Mutations in a nanobody designed against a HIRAN domain-containing protein

The nanobody covered a surface made largely of loops on its target, a HIRAN domain-containing protein from Eubacteriales. This surface included a helix rich in charged side chains, a loop bearing proline and aromatic residues, and a further aromatic patch. All structures and outcomes described here were computed, not measured, and real binding may differ.

Target sequence: MIKAWALVKMPQVITKAAGVTYGKRQKALEHLARYAPEQISIRLERERNNEFDRNAVAVIATVQGKGSYCMGYLPRALAAFVAPLMDAGKAVQGLFRRVKGLYEPFMNYGLEIEVKL

Starting nanobody sequence: EVQLLESGGGEVQPGGSLRLSCAASGFTISDYPMSWYRQAPGKQREWVSTIKQAGLTFYAESVKGRFTISRDNAKNTLYLQMSSLRAEDTAVYYCATQIYSDNPYGPGSYTEYWGQGTLVTVKP

Co-folded model of the target and the binder:
């Protein structure tokens, strides 16, 4: 399967944020899900000095008129592709899709986003 | 050290009520999902109810409308208010949680913690 070809042909990449169980992120995601999707924006923030991943790209959710919170990071494989583009000055957009796991008592919450290159 | 200590079990007539408590120490209960399970003699342990980190609640169909999960974060204590009790509710009741490792980038390992249980007996 030609995975690199599929990524280049797709105008959008759908992904789930990594690290969503860290700190207060699970509680934050439960709260985030109470807002209308139109109130939620995603910002992708490059973290060049991240000690766990030199390609780290933080996923920041903002609720209009309220505030922002780091919900996690782009998965390492995607971050390795996206981070050099951001470092070169390319505008890379994140879009909110949904909070997953809301109807599942045993699942951790997930944050699904779209990344536009 | 993480500990969970259940209390409030006892004998009750059909249709009666009990409130179970689960005192937690070694962690903050609002940071993790908290659950009640039960095990009747000779049967497998079954899930009863869960309260999620921001307060969202879930119930097994067999107890929905009769049981209420809640917590008091100041006392770090989980509760199960049981009403309209039936003979089939007779079981040892356990509180439980899963505590994740501190990993900013991924799902760390987790450890399950269980209380010792408290017996609820609904008389025939």
């Amino acid at each position: 399967m030609i995975k690199a070809w599929a990524l280049v042909k797709m105008p959008q990449v759908i992904t789930k944020a990594a690290g969503v169980t860290y700190g207060k992120r699970q509680k934050a995601l439960e709260h985030l899900a109470r807002y209308a999707p139109e109130q939620i924006s995603i910002r992708l923030e490059r973290e060049r000095n991240n000690e766990f991943d030199r390609n780290a790209v933080a996923v920041i959710a903002t609720v209009q008129g309220k505030g922002s919170y780091c919900m996690g990071y782009l998965p390492r494989a995607l971050a390795a592709f996206v981070a050099p583009l951001m470092d070169a000055g390319k505008a890379v957009q994140g879009l909110f899709r949904r909070v997953k796991g809301l109807y599942e008592p045993f699942m951790n919450y997930g944050l699904e986003i779209e990344v536009k290159l | 050290e993480v500990q969970l200590l259940e209390s409030g079990g006892g004998e009750v007539q059909p249709g009666g009520s009990l409130r179970l408590s689960c005192a937690a120490s070694g962690f903050t209960i609002s940071d993790y999902p908290m659950s009640w399970y039960r095990q009747a003699p000779g049967k497998q342990r079954e899930w009863v109810s869960t309260i999620k980190q921001a307060g969202l609640t879930f119930y097994a169909e067999s107890v929905k409308g009769r049981f209420t999960i809640s917590r008091d974060n100041a006392k770090n204590t989980l509760y199960l208010q049981m009403s309209s009790l039936r003979a089939e509710d007779t079981a040892v009741y356990y509180c439980a949680t899963q505590i994740y490792s501190d990993n900013p980038y991924g799902p760390g390992s987790y450890t399950e913690y269980w209380g010792q249980g408290t017996l609820v007996t609904v008389k025939p």

In the starting design, CDR1 met target K24 and K27, while CDR2 reached both the helix at target E30 and the target loop running from G101 to Y109. Framework W47 of the binder rested on the same loop, and CDR3 lay across target T21, Y22, F52 and Y73. Each mutant was made from, and compared with, the best design up to that point, called the reference. All mutations are in the binder.

1. D102->L + N103->S ranked worse than the starting design, which remained the reference. In CDR3, leucine lay against target Y22 as aspartate had, and serine, like asparagine, only grazed target G19 and Y22. Binder Y105 gained a contact with target A56, so the contacts offered no clear reason for the decline.

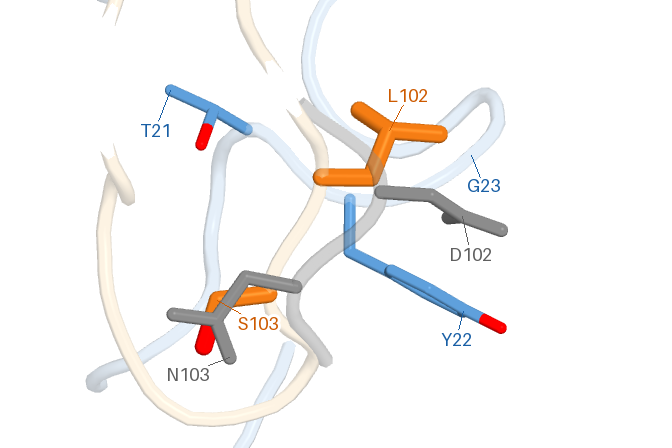
D102->L + N103->S near target T21, Y22 and G23, with old side chains in gray, new ones in orange and target residues in blue. The close-ups each come from a single predicted structure, whose polar contacts are dashed; only those that persist from model to model count as bonds in the text.

2. P107->D was predicted to boost binding and was carried forward. Neither residue at this CDR3 position made a lasting contact with the target. A change in loop flexibility or in longer-range electrostatics may have helped, but the contacts did not reveal the cause.

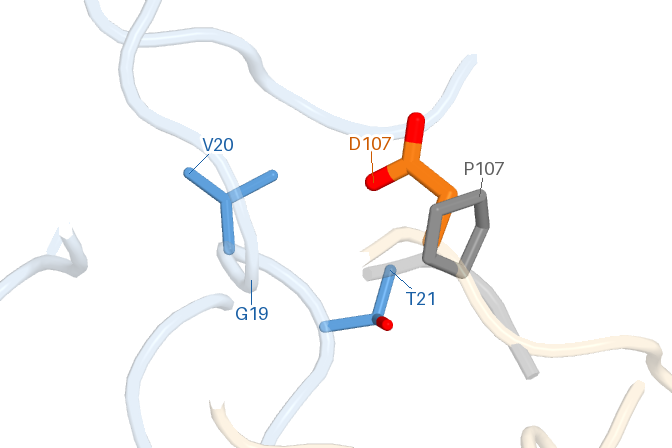
P107->D, shown with target G19, V20 and T21.

3. S30->D + P33->R, both in CDR1, ranked better and became the reference. Aspartate turned the serine's hydrogen bond with target K27 into a salt bridge. Where proline had made no stable contact, arginine lay against target F106 and formed hydrogen bonds to its backbone and to target N108. Binder K52 also moved a hydrogen bond from the backbone of target P105 to that of G101, and came to rest against P105. Both mutations added plausible interactions, and their shares of the gain could not be separated.

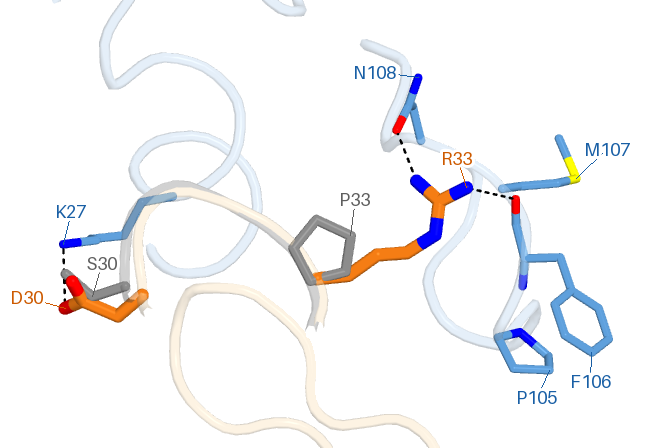
S30->D + P33->R with target K27, P105, F106, M107 and N108.

4. G106->D left the ranking essentially unchanged and was not retained. The CDR3 glycine had only brushed target A18 and G19, whereas aspartate formed a salt bridge with target R76. The cost of desolvating the charges, or of losing glycine's backbone freedom, may have cancelled the benefit.

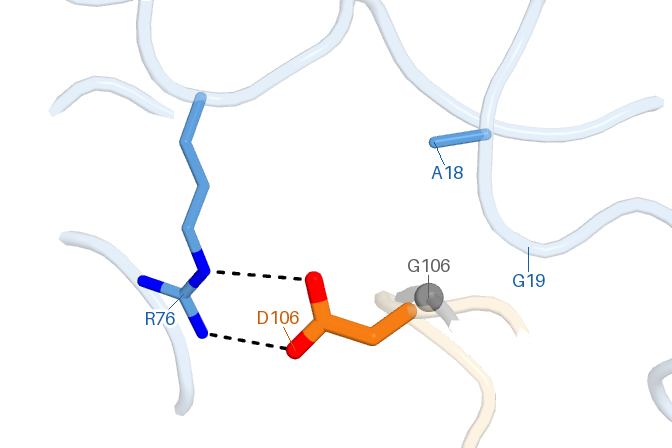
G106->D beside target A18, G19 and R76.

5. Y100->D was predicted to diminish binding. The CDR3 tyrosine had rested against target T21 and N108 and hydrogen-bonded to the latter. Aspartate kept a hydrogen bond and the T21 contact but no longer packed against N108, which suggested that the ring's broad surface mattered here.

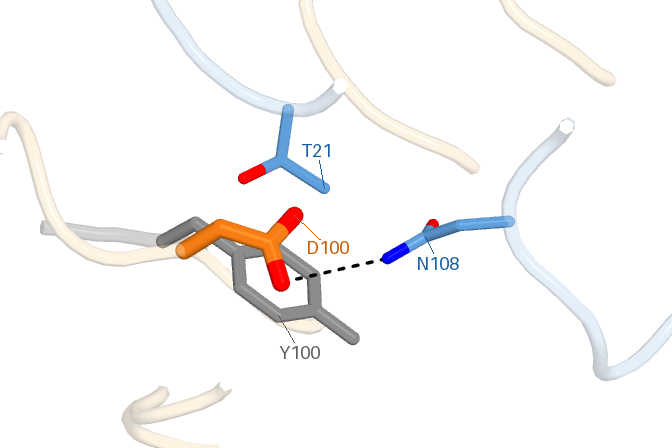
Y100->D with target T21 and N108.

6. Q53->H + G106->S ranked about level with the reference, which was kept. In CDR2, histidine reproduced glutamine's packing against target Q26 and K27, and its backbone still bonded to target E30. In CDR3, serine remained at the fringe of target A18 and G19. Elsewhere, binder T50 replaced K52 in packing against target P105, and binder F58 lost contact with target E104, changes that apparently amounted to little.

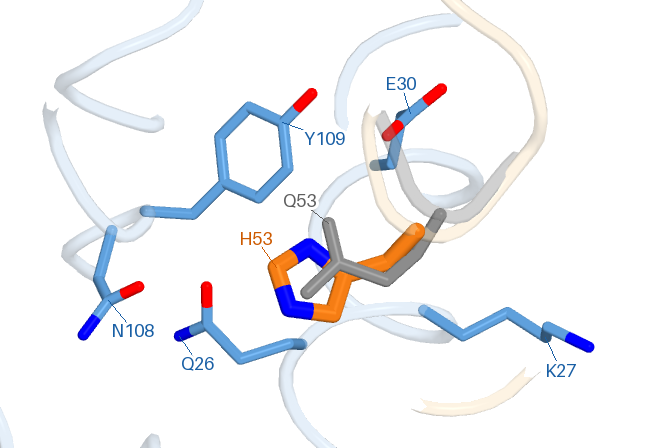
Q53->H among target Q26, K27, E30, N108 and Y109.

7. With R33->E, the design ranked worse. Glutamate lost the CDR1 arginine's interactions with target F106 and N108 and scarcely reached target P105. Binder K52 also lost its bonds to the backbone of target G101 and E104, and binder D31 its packing against target K24. A carboxylate cannot donate hydrogen bonds to backbone carbonyls, which probably made it a poor partner for this loop.

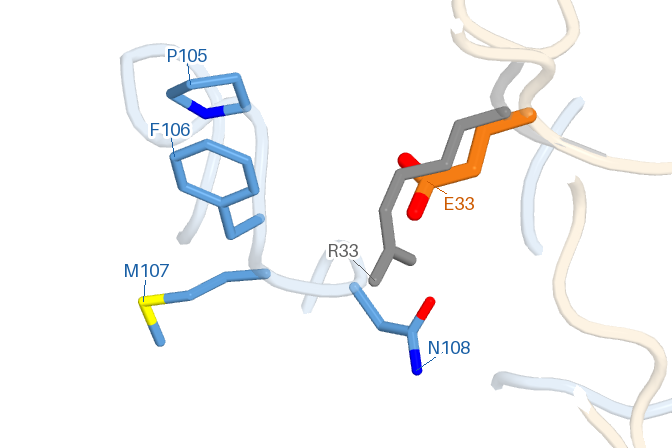
R33->E next to target P105, F106, M107 and N108.

8. A54->L + Y105->R was predicted to diminish binding. In CDR2, leucine touched more of the helix than alanine had, but the backbone hydrogen bond to target R34 disappeared, as did those from binder G55 and L56 to target E30. In CDR3, arginine kept tyrosine's contacts with target F52 and Y73 and lost that with N50, while its gains included a salt bridge to target D53 and a bond to the backbone of target L74. The bulkier leucine may have displaced the CDR2 turn, although either mutation could have been responsible.

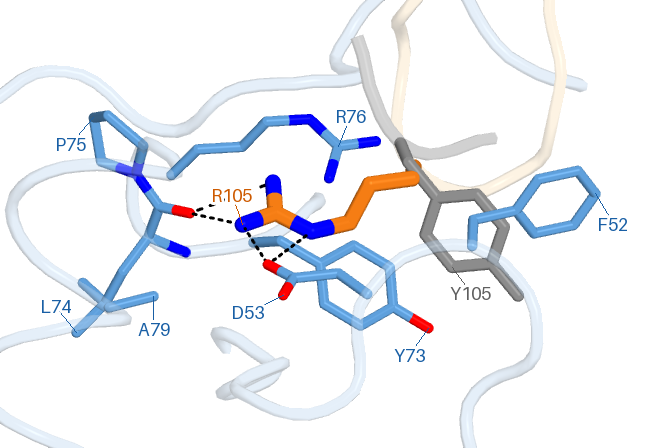
Y105->R with target F52, D53, Y73, L74 and R76.

9. A54->W + F58->Y, both in CDR2, ranked far worse. Tryptophan spread over target K27, E30 and H31 and bonded to the K27 backbone but, like leucine, gave up alanine's backbone bond to target R34. Tyrosine kept phenylalanine's contacts with target Y103 and P105, and exchanged that with E104 for packing and a hydrogen bond at target L102. A large indole crowded against the helix seemed the likelier cause, though it was not tested alone.

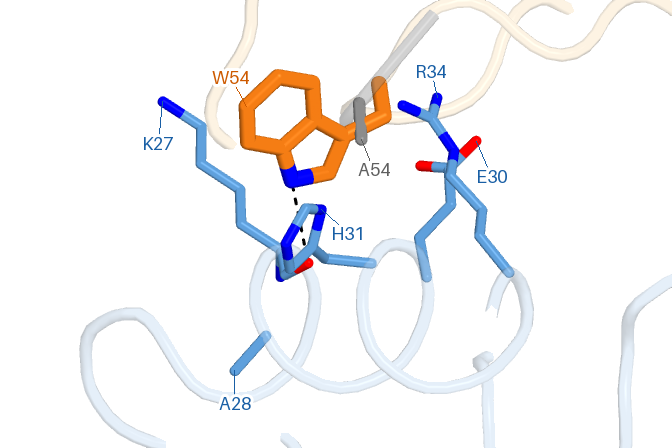
A54->W with target K27, A28, E30, H31 and R34.

10. R33->Y was predicted to diminish binding. Tyrosine still bonded to the backbone of target F106 and lay along F106, M107 and N108, but it lacked arginine's hydrogen bond to N108. Binder Q53 gained bonds to target Q26 and N108, binder T50 took over from K52 against target P105, and binder F58 left target E104. The new contacts did not compensate, perhaps because this loop suits a positively charged donor better than a neutral ring.

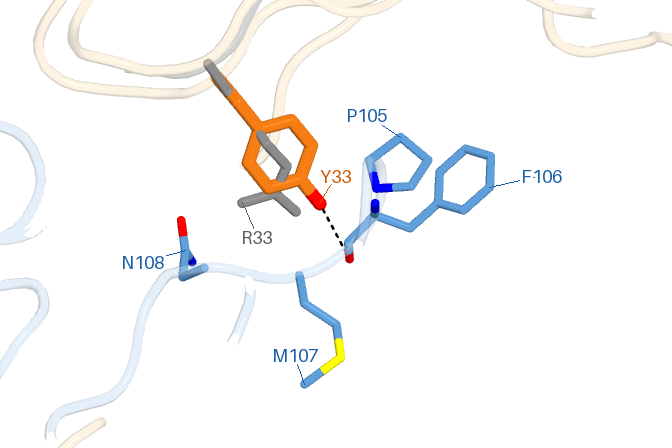
R33->Y alongside target P105, F106, M107 and N108.

11. The CDR2 pair K52->Y + F58->V ranked worse. Lysine had bonded to the backbone of target G101, E104 and M107, and tyrosine preserved only the E104 bond. The smaller valine touched target Y103 and P105 but no longer reached E104. Binder R33 also shifted from target F106 to the P105 backbone. A hydroxyl probably could not replace an ammonium group serving several carbonyls at once, although losing the phenylalanine ring may also have contributed.

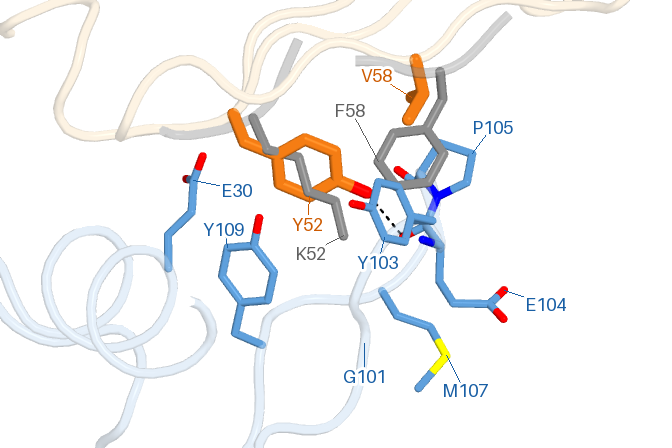
K52->Y + F58->V with target G101, Y103, E104, P105, M107 and Y109.

12. For R33->Y + N103->Y, the prediction was diminished binding. The CDR1 tyrosine behaved as in mutant 10, again lacking the hydrogen bond to target N108. The CDR3 tyrosine, like the asparagine before it, made only glancing contact with target G19 and Y22, and so appeared to offer little in return.

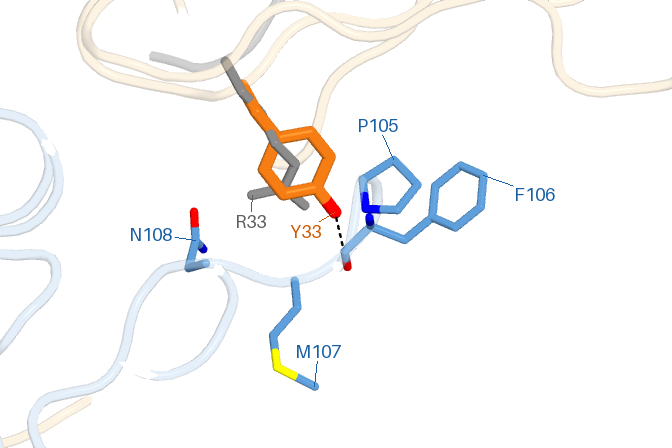
R33->Y and the target loop residues P105 to N108.

13. F58->Y + Y100->F was predicted to boost binding, and this mutant became the reference. In CDR2, tyrosine bonded to the backbone of target L102 and lay against L102, Y103 and P105, giving up the E104 contact. In CDR3, phenylalanine retained the packing against target T21 and N108 without the hydrogen bond. Together with mutant 5, this suggested that the ring mattered more than the hydroxyl at binder position 100. Neither mutation was isolated, but the result pointed further to A54->W as the main liability in mutant 9.

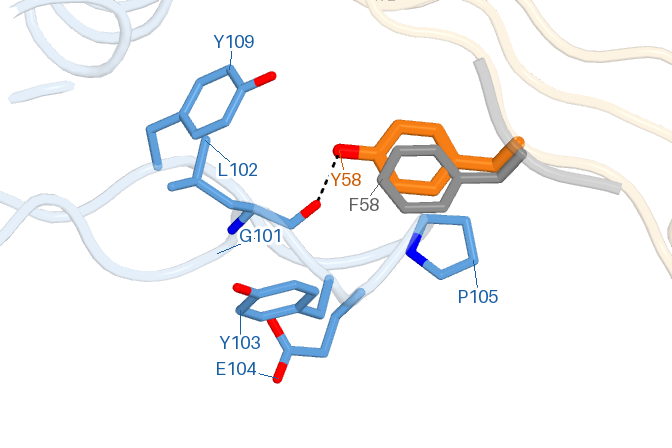
F58->Y near target L102, Y103, E104 and P105.

14. L56->I + Y105->R ranked worse than the new reference. In CDR2, isoleucine kept the backbone bond to target E30 and added packing against it. Binder Y105 had by now settled against target F52, D53, A56, Y73 and R76, with a hydrogen bond to D53. Arginine formed a salt bridge with target D53 and bonded to the L74 backbone, but lost the packing against A56 and R76 and placed its charge near the latter. Repulsion and poorer packing may have outweighed the salt bridge, though an effect of isoleucine could not be excluded.

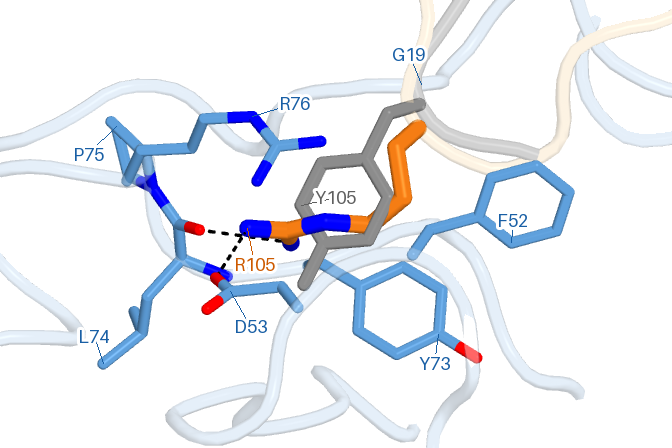
Y105->R amid target F52, D53, Y73, L74 and R76.

15. K52->R + Y105->S was predicted to diminish binding. Arginine preserved lysine's bonds to the target backbone and added one to target Y109, but stopped packing against target P105. Serine bonded to target N50 and still touched target F52 and Y73, while losing D53, A56 and R76. Binder R33 and D102 gained contacts with target P105 and Y22, respectively. Removal of the CDR3 ring was a plausible cause, but the larger cation in CDR2 may also have fitted less well.

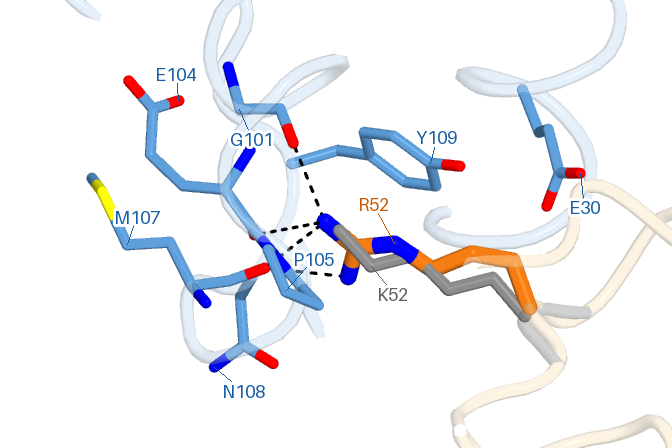
K52->R with target G101, E104, P105, M107 and Y109.

16. D30->G + D102->Y ranked worse. Glycine removed the CDR1 salt bridge and hardly contacted target K27. In CDR3, tyrosine lay against target T21, where aspartate had only skimmed target Y22, and binder D107 gained a salt bridge with target R76. These additions may have been too little to offset the lost charge pair, although the mutations were not examined separately.

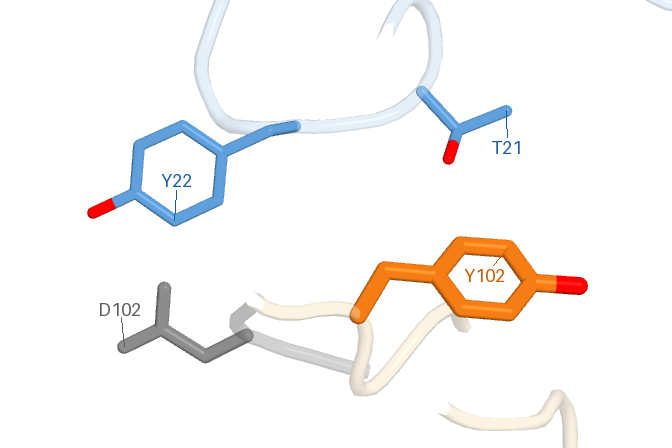
D102->Y beside target T21 and Y22.

The best design overall was mutant 13, which carried S30->D + P33->R + F58->Y + Y100->F + P107->D. It ranked far better than the starting design, and its interface was predicted with confidence.

Final nanobody sequence: EVQLLESGGGEVQPGGSLRLSCAASGFTIDDYRMSWYRQAPGKQREWVSTIKQAGLTYYAESVKGRFTISRDNAKNTLYLQMSSLRAEDTAVYYCATQIFSDNPYGDGSYTEYWGQGTLVTVKP

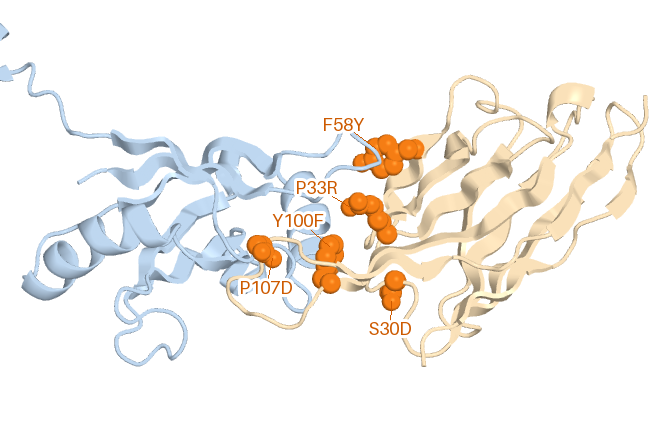
The whole final complex, with the target in pale blue, the binder in pale orange and the side chains that differ from the start as orange spheres.

The predictions favored a binder that met the target's G101 to Y109 loop with positively charged hydrogen-bond donors and aromatic rings. Binder R33 and K52 engaged the loop's backbone, W47 and Y58 lay against target P105, and the Y58 side chain also bonded to the backbone of target L102. Around the helix, the preferred arrangement placed acidic residues at binder positions 30 and 31, opposite target K27 and K24. It also kept a small alanine at binder position 54, apparently letting the CDR2 backbone bond to target E30 and R34. In CDR3, the predictions favored a ring at position 100 against target T21 and N108, tyrosine at 105 over target F52 and Y73, and aspartate over proline at 107, despite its lack of a stable contact.

The predictions disfavored glutamate or tyrosine at binder position 33 and aspartate at 100. On the less direct evidence of paired mutations, they also argued against bulk at binder position 54, glycine at 30, and replacement of binder K52, D102 or Y105. An added salt bridge or wider packing did not reliably improve predicted binding, particularly when existing backbone hydrogen bonds or aromatic contacts were lost at the same time.